The binder studied here, a nanobody, covers a surface of strands and loops on a DUF2262 domain-containing protein from Pseudonocardiaceae. Leucines and valines lie there among many acidic side chains. All structures and binding effects below are computed predictions, not measurements.

Target sequence: MTITIPGFGELPPVDHTPDGVACWNTTAAGTSVSVLVEDPATTDDLDLPFIGSVLEDRERLLITAQLAVADHLREHPDYEAGAVADPEFTFHPGRDWLVRFAECRVPGFTELGIVVVFNGADVVGVDDLADVDLADD

Starting nanobody: QVQLVESGGGLVQAGGSLRLSCAASGIDVSNSPMGWYRQAPGKERELVAGIKDSRDSTYYADSVKGRFTISRDNAKNTVYLQMNSLKPEDTAVYYCAAYDFASPIKKYWGQGTQVTVSS

A model of the two together, with the target as the first chain:
């Protein structure tokens, strides 16, 4: 079953999801967008108009995300603000979402990507995926 | 439930080759970043190779660049690490890791597979 994000388009379901997890994704014009529901009973809690509004405003929100990465890395003098690239969006039910930057123009940063976590328009965290201690447990 | 199961480790002479496998269940390797880490005795676990996305963009640590190749087989939901020109310094337990972009983000580790390179 396909979902439709207002102002953006249709996302097909992903074929290989774990039991009880639903995912829809697309990659269009260099933009990767995923919607992830870990409990199928919460699928109706997806706020598709909100997702559409984030994607419509994504250039501004990506600048916010890039600044959050720069602040996170401010002790690293070789890092340049705006160096992260190849954003991938993941949305959850409600207003929780994240951007993963898969690449960085400055060598030695974001080996597996760096994630900026949002609630609504607010940054709530920055996570480096290569960090051995990230999300242990 | 996500499980990652490494295999293919063992004892090999310097200059030899091994291929490690990470069979995944409960997570789709085609759409998630995947990494191989290693931990030598008395050292911190370190990332040695990664697949960043479905376009097969990859990362290699300088110590293994040109000798190790990460790849995946989406039909088997499996990630590989081909290790060539092995050196005694490559002796370690090798772990694969995968990520679930849940709220909050979850990282999963396999049990590890021992690689021992004799001189």
């Amino acid at each position: 079953m396909t979902i439709t994000i207002p102002g953006f388009g249709e996302l097909p379901p992903v074929d290989h999801t774990p039991d009880g997890v639903a995912c829809w994704n697309t990659t269009a014009a260099g933009t990767s967008v995923s919607v992830l529901v870990e409990d199928p009973a919460t699928t109706d809690d997806l706020d598709l108009p909100f997702i559409g509004s984030v994607l419509e405003d994504r250039e501004r929100l990506l600048i916010t995300a890039q600044l959050a990465v720069a602040d996170h890395l401010r002790e690293h003098p070789d890092y340049e603000a705006g160096a992260v690239a190849d954003p991938e969006f993941t949305f959850h039910p409600g207003r929780d979402w994240l951007v993963r930057f898969a690449e960085c123009r400055v060598p030695g940063f974001t080996e597996l990507g760096i994630v900026v976590v949002f609630n609504g328009a607010d940054v709530v965290g920055v996570d480096d995926l290569a960090d051995v201690d990230l999300a242990d447990d | 439930q996500v499980q990652l199961v490494e295999s293919g480790g063992g004892l090999v002479q310097a200059g030899g080759s091994l291929r490690l496998s990470c069979a995944a269940s409960g997570i789709d390797v085609s759409n998630s970043p995947m990494g191989w880490y290693r931990q030598a005795p008395g050292k911190e676990r370190e990332l040695v190779a990664g697949i960043k996305d479905s376009r097969d963009s990859t990362y290699y640590a300088d110590s293994v660049k040109g000798r190790f190749t990460i790849s995946r087989d989406n039909a088997k939901n499996t990630v590989y690490l081909q290790m060539n020109s092995l050196k005694p310094e490559d002796t370690a337990v090798y772990y694969c890791a995968a990520y679930d972009f849940a709220s909050p983000i979850k990282k999963y580790w396999g049990q590890g597979t021992q690689v021992t390179v004799s001189s």

Numbering runs sequentially along each chain, without an antibody scheme. Mutations are always in the nanobody, whose binding loops are CDR1, CDR2 and CDR3. Each mutant is built on the baseline, the best design so far, and compared with it.

## Mutant 1

Would K52W/Y59H disrupt binding to the target?

Result: Yes, predicted binding weakens. In the baseline's CDR2, K52 forms a salt bridge with target E103 and a backbone hydrogen bond with target R100, while Y59 rests against target E111. The mutant docks differently, with W52 along target V123 to V126 and H59 against target D122 and V124. Tryptophan cannot keep the charge pair, which may contribute to the move.

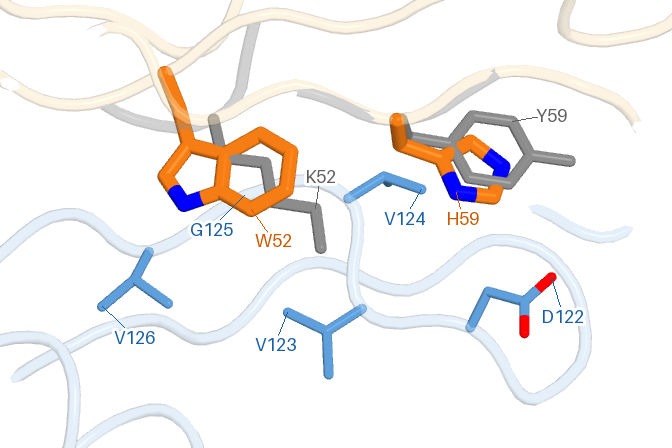
K52W/Y59H near target D122 to V126, with the old binder laid onto the new pose, old side chains gray, new ones orange and target residues blue. In every panel, a dashed line is a polar contact in that particular model; the text goes by what most predictions agree on, which may be fewer bonds.

## Mutant 2

Would D28E/Y99M be preferred over the baseline for engaging the target?

Result: No, the baseline is predicted to bind far better. The mutant has no reliable pose. D28 in CDR1 only grazes the target, but Y99 in CDR3 lies against target L112 and L129 and hydrogen-bonds to the L129 backbone. Methionine cannot make that side-chain bond, though the two mutations' effects cannot be separated.

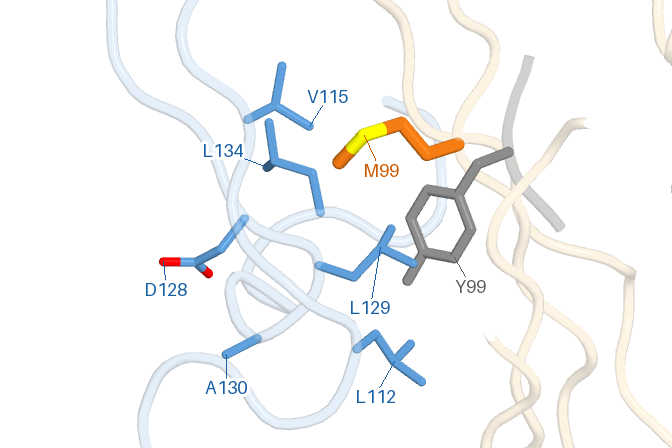
Y99M with target L112, L129 and A130.

## Mutant 3

Is binding better after G50R/I51S, or not?

Result: It is predicted to be much worse, with no dependable docking. Both original CDR2 residues only brush target L112, so lost contacts explain little. Arginine may not fit where glycine sits, or serine may weaken the nanobody's own packing.

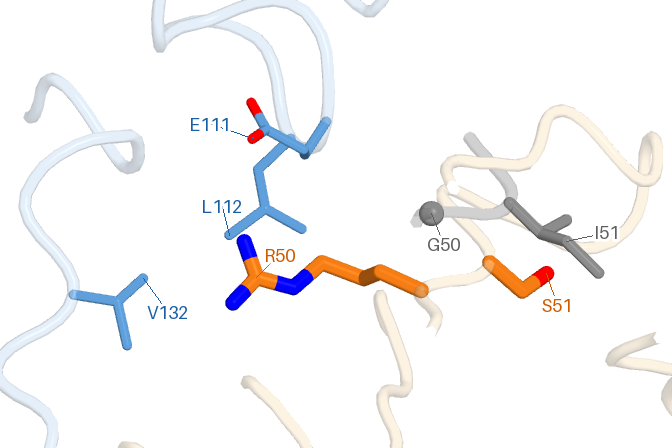
G50R/I51S with target E111, L112 and V132.

## Mutant 4

Is it true that A102N/S103L/K106G/K107H would leave binding unaffected?

Result: No, predicted binding drops steeply, and no clear pose emerges. In the baseline's CDR3, A102 makes little contact, S103 rests on target H92, and K106 pairs with target E38. K107 hydrogen-bonds to the backbone of target D131 and V132. Removing two positive charges beside an acidic surface is a plausible cost.

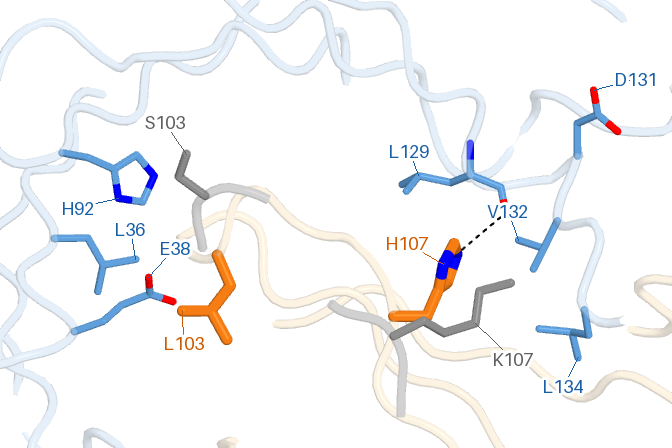
K107H and S103L with target E38, H92, D131 and V132.

## Mutant 5

Is S103D/I105L harmful or helpful?

Result: Very harmful, the prediction suggests. The model cannot place this mutant with confidence. Aspartate replaces the serine on target H92, bringing negative charge toward target E38 and D96. Leucine reshapes the side chain lying on target V115 and L129. Either could be responsible.

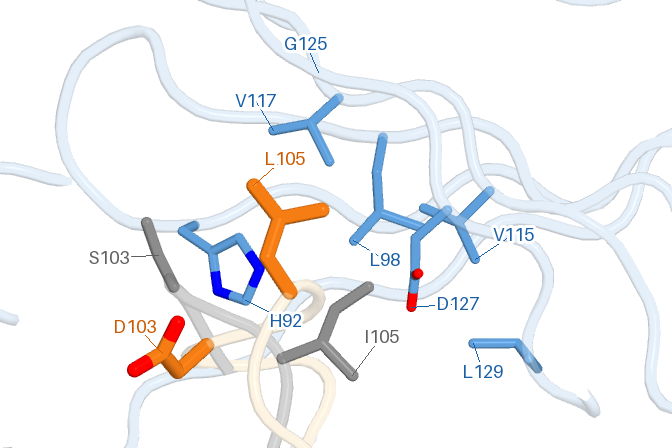
I105L/S103D with target H92, V115 and L129.

## Mutant 6

Would P33E/I105V disrupt binding to the target?

Result: Yes, predicted binding is badly disrupted, leaving no credible pose. P33 in CDR1 sits against target R100. Glutamate might pair with that arginine, but it sacrifices proline's rigidity, while valine shortens the contact with target V115 and L129.

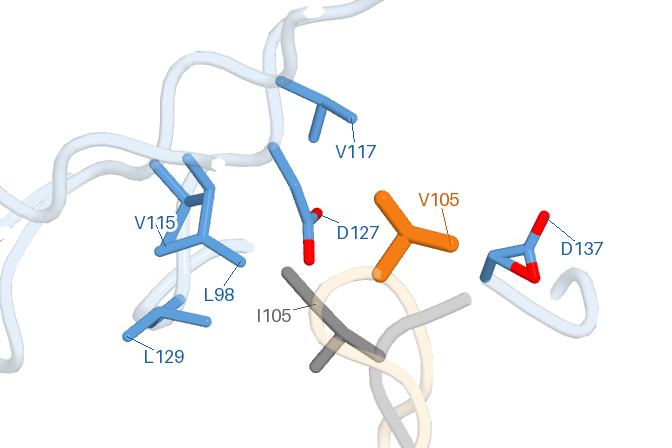
I105V with target L98, V115 and L129.

## Mutant 7

Would K52R/I105Y be preferred over the baseline?

Result: No, neither is predicted to bind better. R52 keeps lysine's bonds to target R100 and E103. Y105 keeps target V115, trades L129 for V117 and hydrogen-bonds to D127. Elsewhere, binder S57 loses its bond to target E103, and binder K106 its salt bridge to target E38. Gains and losses may cancel.

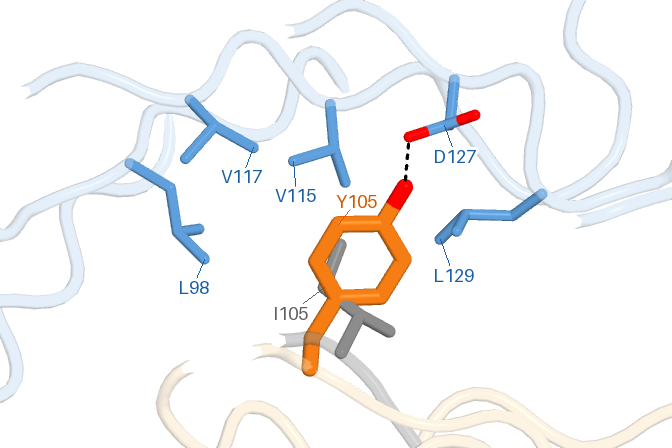
I105Y with target V115, V117 and D127.

## Mutant 8

Is binding better after N31M/M34S/Y59L/S103P, or not?

Result: Predicted binding is far worse, and the docking is uncertain. Binder N31 and M34 hardly reach the target, while Y59 and S103 lean on target E111 and H92. Proline could bend CDR3, and serine could leave a cavity where M34 usually supports the nanobody fold.

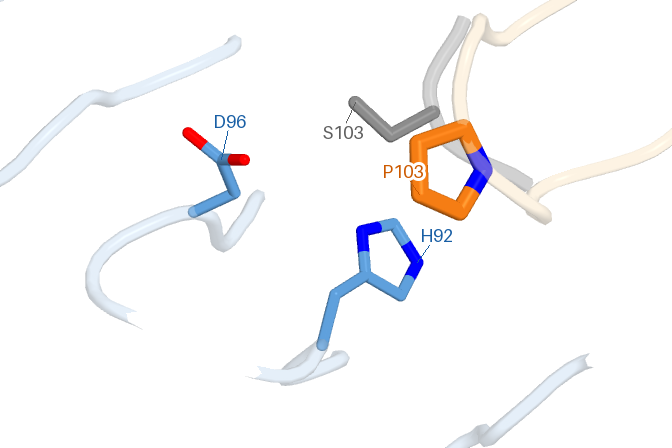
S103P with target H92 and D96.

## Mutant 9

Is it true that D28N/I51L/Y59S/S103H would leave binding unaffected?

Result: Yes, predicted binding is essentially unchanged. N28 gains a backbone hydrogen bond with target H16, and L51 stays at the margin. S59 still meets target E111, now bonding to its backbone. H103 extends beyond target H92 to D96. Extra contacts do not necessarily make a better design.

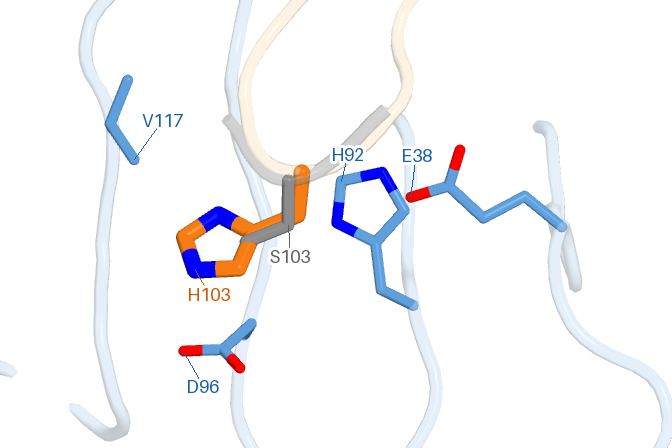
S103H with target H92 and D96.

## Mutant 10

Is N31V/S57R/Y99I/S103R harmful or helpful?

Result: Helpful, by prediction, and this mutant becomes the baseline. V31 settles against target V14 and N25, where asparagine made little contact. R57 exchanges serine's hydrogen bond to target E103 for a salt bridge with D86. R103 stays on target H92 and adds salt bridges to E38 and D96, as binder K106 loses its own to E38.

Long, positive side chains suit these acidic patches, which may explain the gain, although no mutation is tested alone. I99 gives up tyrosine's packing and hydrogen bond, so those contacts are dispensable in this combination.

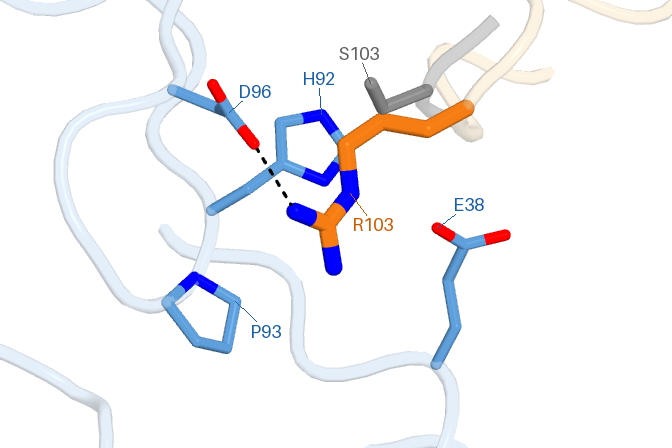
S103R with target E38, H92 and D96.

## Mutant 11

Would I27Y/K52R disrupt binding to the target?

Result: Yes, predicted binding falls sharply. The contacts do not show why. Position 27 in CDR1 only skims target H16 before and after, and R52 retains the bonds to target R100 and E103. Since mutant 7 tolerates K52R, suspicion falls on the bulky tyrosine, though the baseline has changed since then.

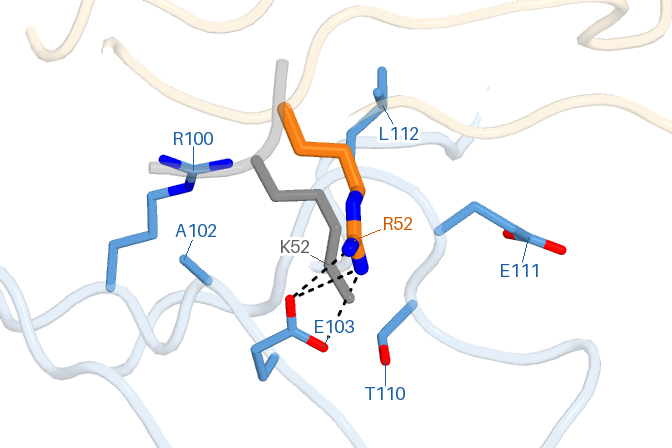
K52R with target R100 and E103.

## Mutant 12

Would S30T/A102G be preferred over the baseline?

Result: Yes, it is predicted to bind better, and both mutations carry forward. Position 30 in CDR1 has no stable target contact either way. G102 loses alanine's packing against target E38, and binder R103 loses its salt bridge there, while binder K107 gains a bond to the target A130 backbone. Glycine may let CDR3 settle differently, but the contacts give no clear explanation.

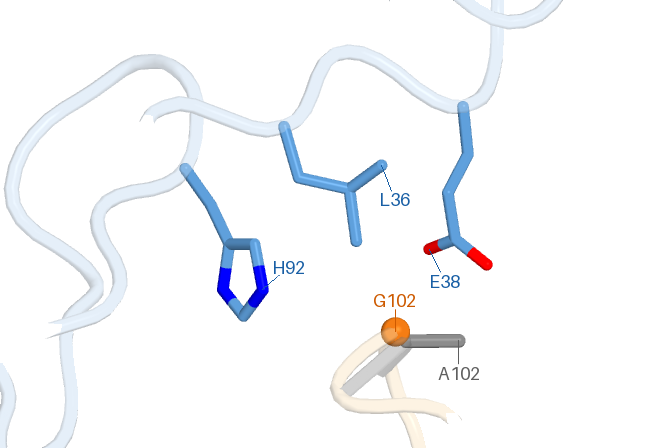
A102G with target L36, E38 and H92.

## Mutant 13

Is binding better after V31Q/K52L, or not?

Result: It is much worse in the prediction. Q31 keeps target V14 but loses N25. L52 keeps the backbone bond to target R100 and meets L112, but cannot form the salt bridge with E103. Putting a hydrophobic side chain near that acid may be costly, as may the change in CDR1.

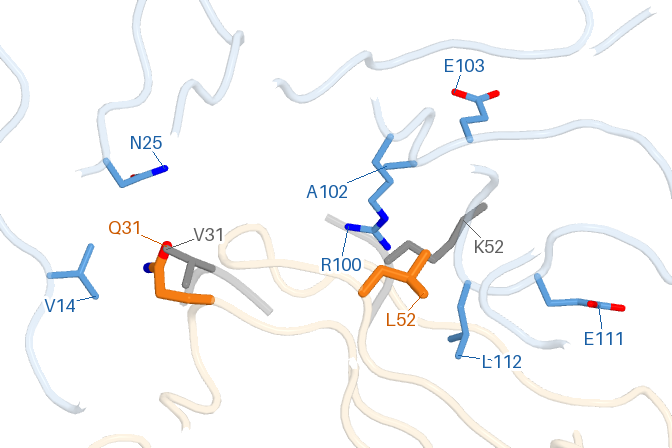
K52L/V31Q with target V14, N25, R100, E103 and L112.

## Mutant 14

Is it true that K52H/I99Q would leave binding unaffected?

Result: Yes, the predicted effect is negligible. H52 lacks the salt bridge to target E103, but hydrogen-bonds to target R100 and touches target A102. Q99 lies against target L129, which isoleucine only grazes. The salt bridge therefore seems replaceable, at least with a polar residue at 52 and this accompanying mutation.

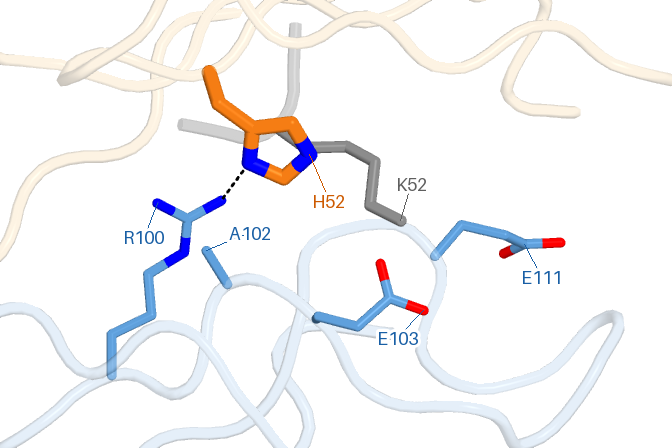
K52H with target R100, A102 and E103.

## Mutant 15

Is D28V/G50I/R57H/I105F harmful or helpful?

Result: Harmful, according to the prediction, and the pose shifts. V28 moves to target T17 and C23, losing aspartate's hydrogen bonds with H16. I50 presses against target E111 and L112, which may displace the binder. H57 loses the salt bridge to target D86. F105 keeps target V115 but exchanges L98 and L134 for D127 and L129. The new packing apparently fails to repay the lost polar contacts.

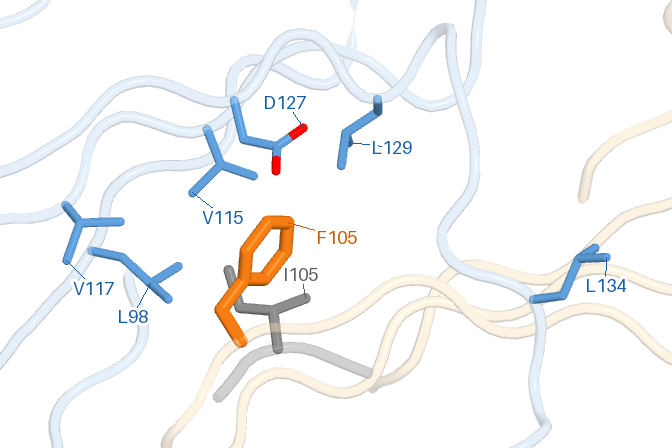
I105F with target V115, D127 and L129.

## Mutant 16

Would G26F/G50Q disrupt binding to the target?

Result: Yes, weaker binding is predicted. In CDR1, F26 reaches target D19 and G20, whereas glycine only brushes H16 to P18. Binder D28 slides from target V14 and H16 to T17 and P18, losing its H16 hydrogen bonds. Q50 adds little contact. The ring may pull CDR1 off a favorable position.

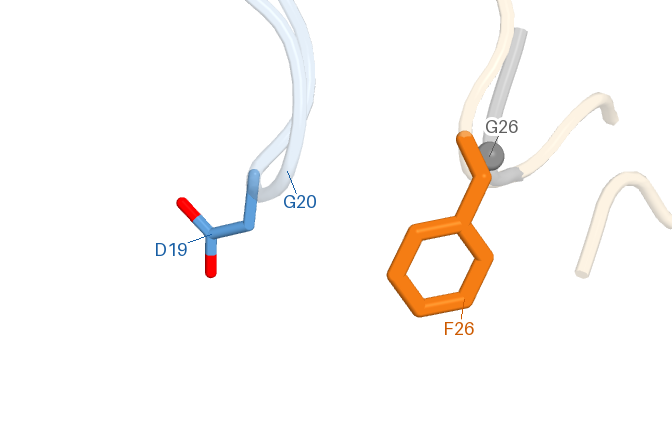
G26F with target D19 and G20, the old binder laid onto the new pose.

## Mutant 17

Would S54Y/D100Y be preferred over the baseline?

Result: Yes, better binding is predicted, making this the new baseline. In CDR2, Y54 trades serine's hydrogen bonds with target E88 for packing on target T27 and T31 and a bond to the G30 backbone. In CDR3, D100 sits unfavorably near the like charge of target E38. Y100 instead hydrogen-bonds to E38 and lies against target P18 and L36. Both tyrosines appear to use ring and hydroxyl together.

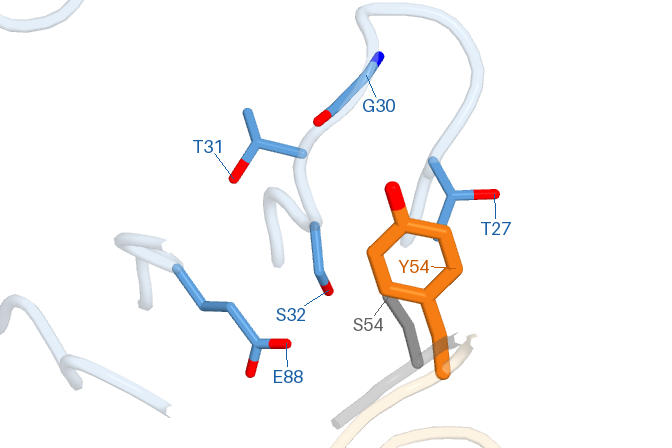
S54Y with target T27, G30, T31 and E88.

## Mutant 18

Is binding better after Y54L/Y100D, or not?

Result: No, it is predicted to be worse. L54 scarcely reaches target T27 and cannot make tyrosine's hydrogen bond. D100 loses the ring's contacts and again faces target E38, and the return of binder K106's salt bridge to E38 does not compensate. This supports the tyrosine pair without showing which matters more.

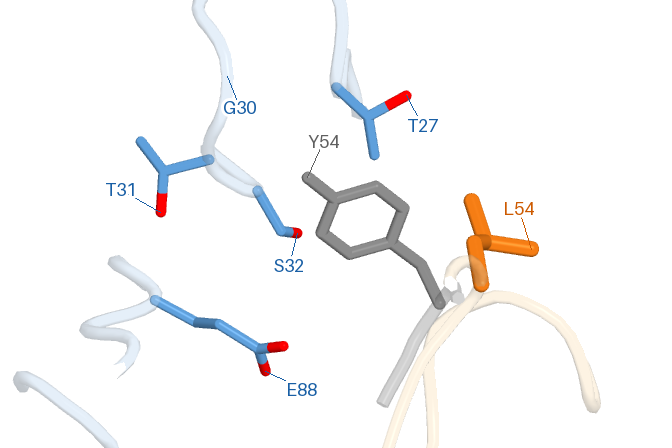
Y54L with target T27, G30 and T31.

## What the predictions favor

The best design is mutant 17, which carries S30T/N31V/S54Y/S57R/Y99I/D100Y/A102G/S103R. It has a confidently modelled interface and is predicted to bind far better than the start.

Final nanobody: QVQLVESGGGLVQAGGSLRLSCAASGIDVTVSPMGWYRQAPGKERELVAGIKDYRDRTYYADSVKGRFTISRDNAKNTVYLQMNSLKPEDTAVYYCAAIYFGRPIKKYWGQGTQVTVSS

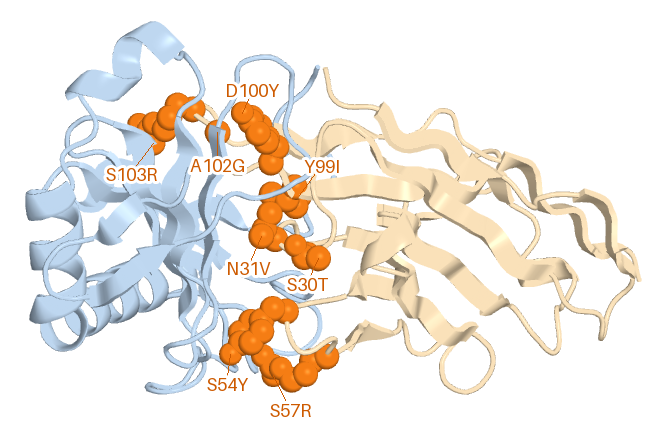
The final complex, with the target pale blue, the binder pale orange and side chains that differ from the start as orange spheres.

The predictions favor a hydrophobic center. Binder F101, never mutated here, lies on target T90, L98, R100 and L129, and binder I105 covers target L98 and V115. No mutant replacing that isoleucine improves, though one with tyrosine ties.

Around this center, they favor positive side chains facing acids: binder K52 and R57 at target E103, binder R55 and R57 at target D86, and binder R103 near target D96. Tyrosines at binder 54 and 100 supply packing and hydrogen bonds, and valine at 31 fits against target V14 and N25. Binder D28 and K107 hold the edges through bonds to the target backbone, around H16 and from L129 to D131.

The predictions argue against acidic residues at binder 100 or 103, hydrophobic ones at 52, and added bulk at 26, 27 or 50. Because every mutant changes several positions, these preferences are inferences from combinations.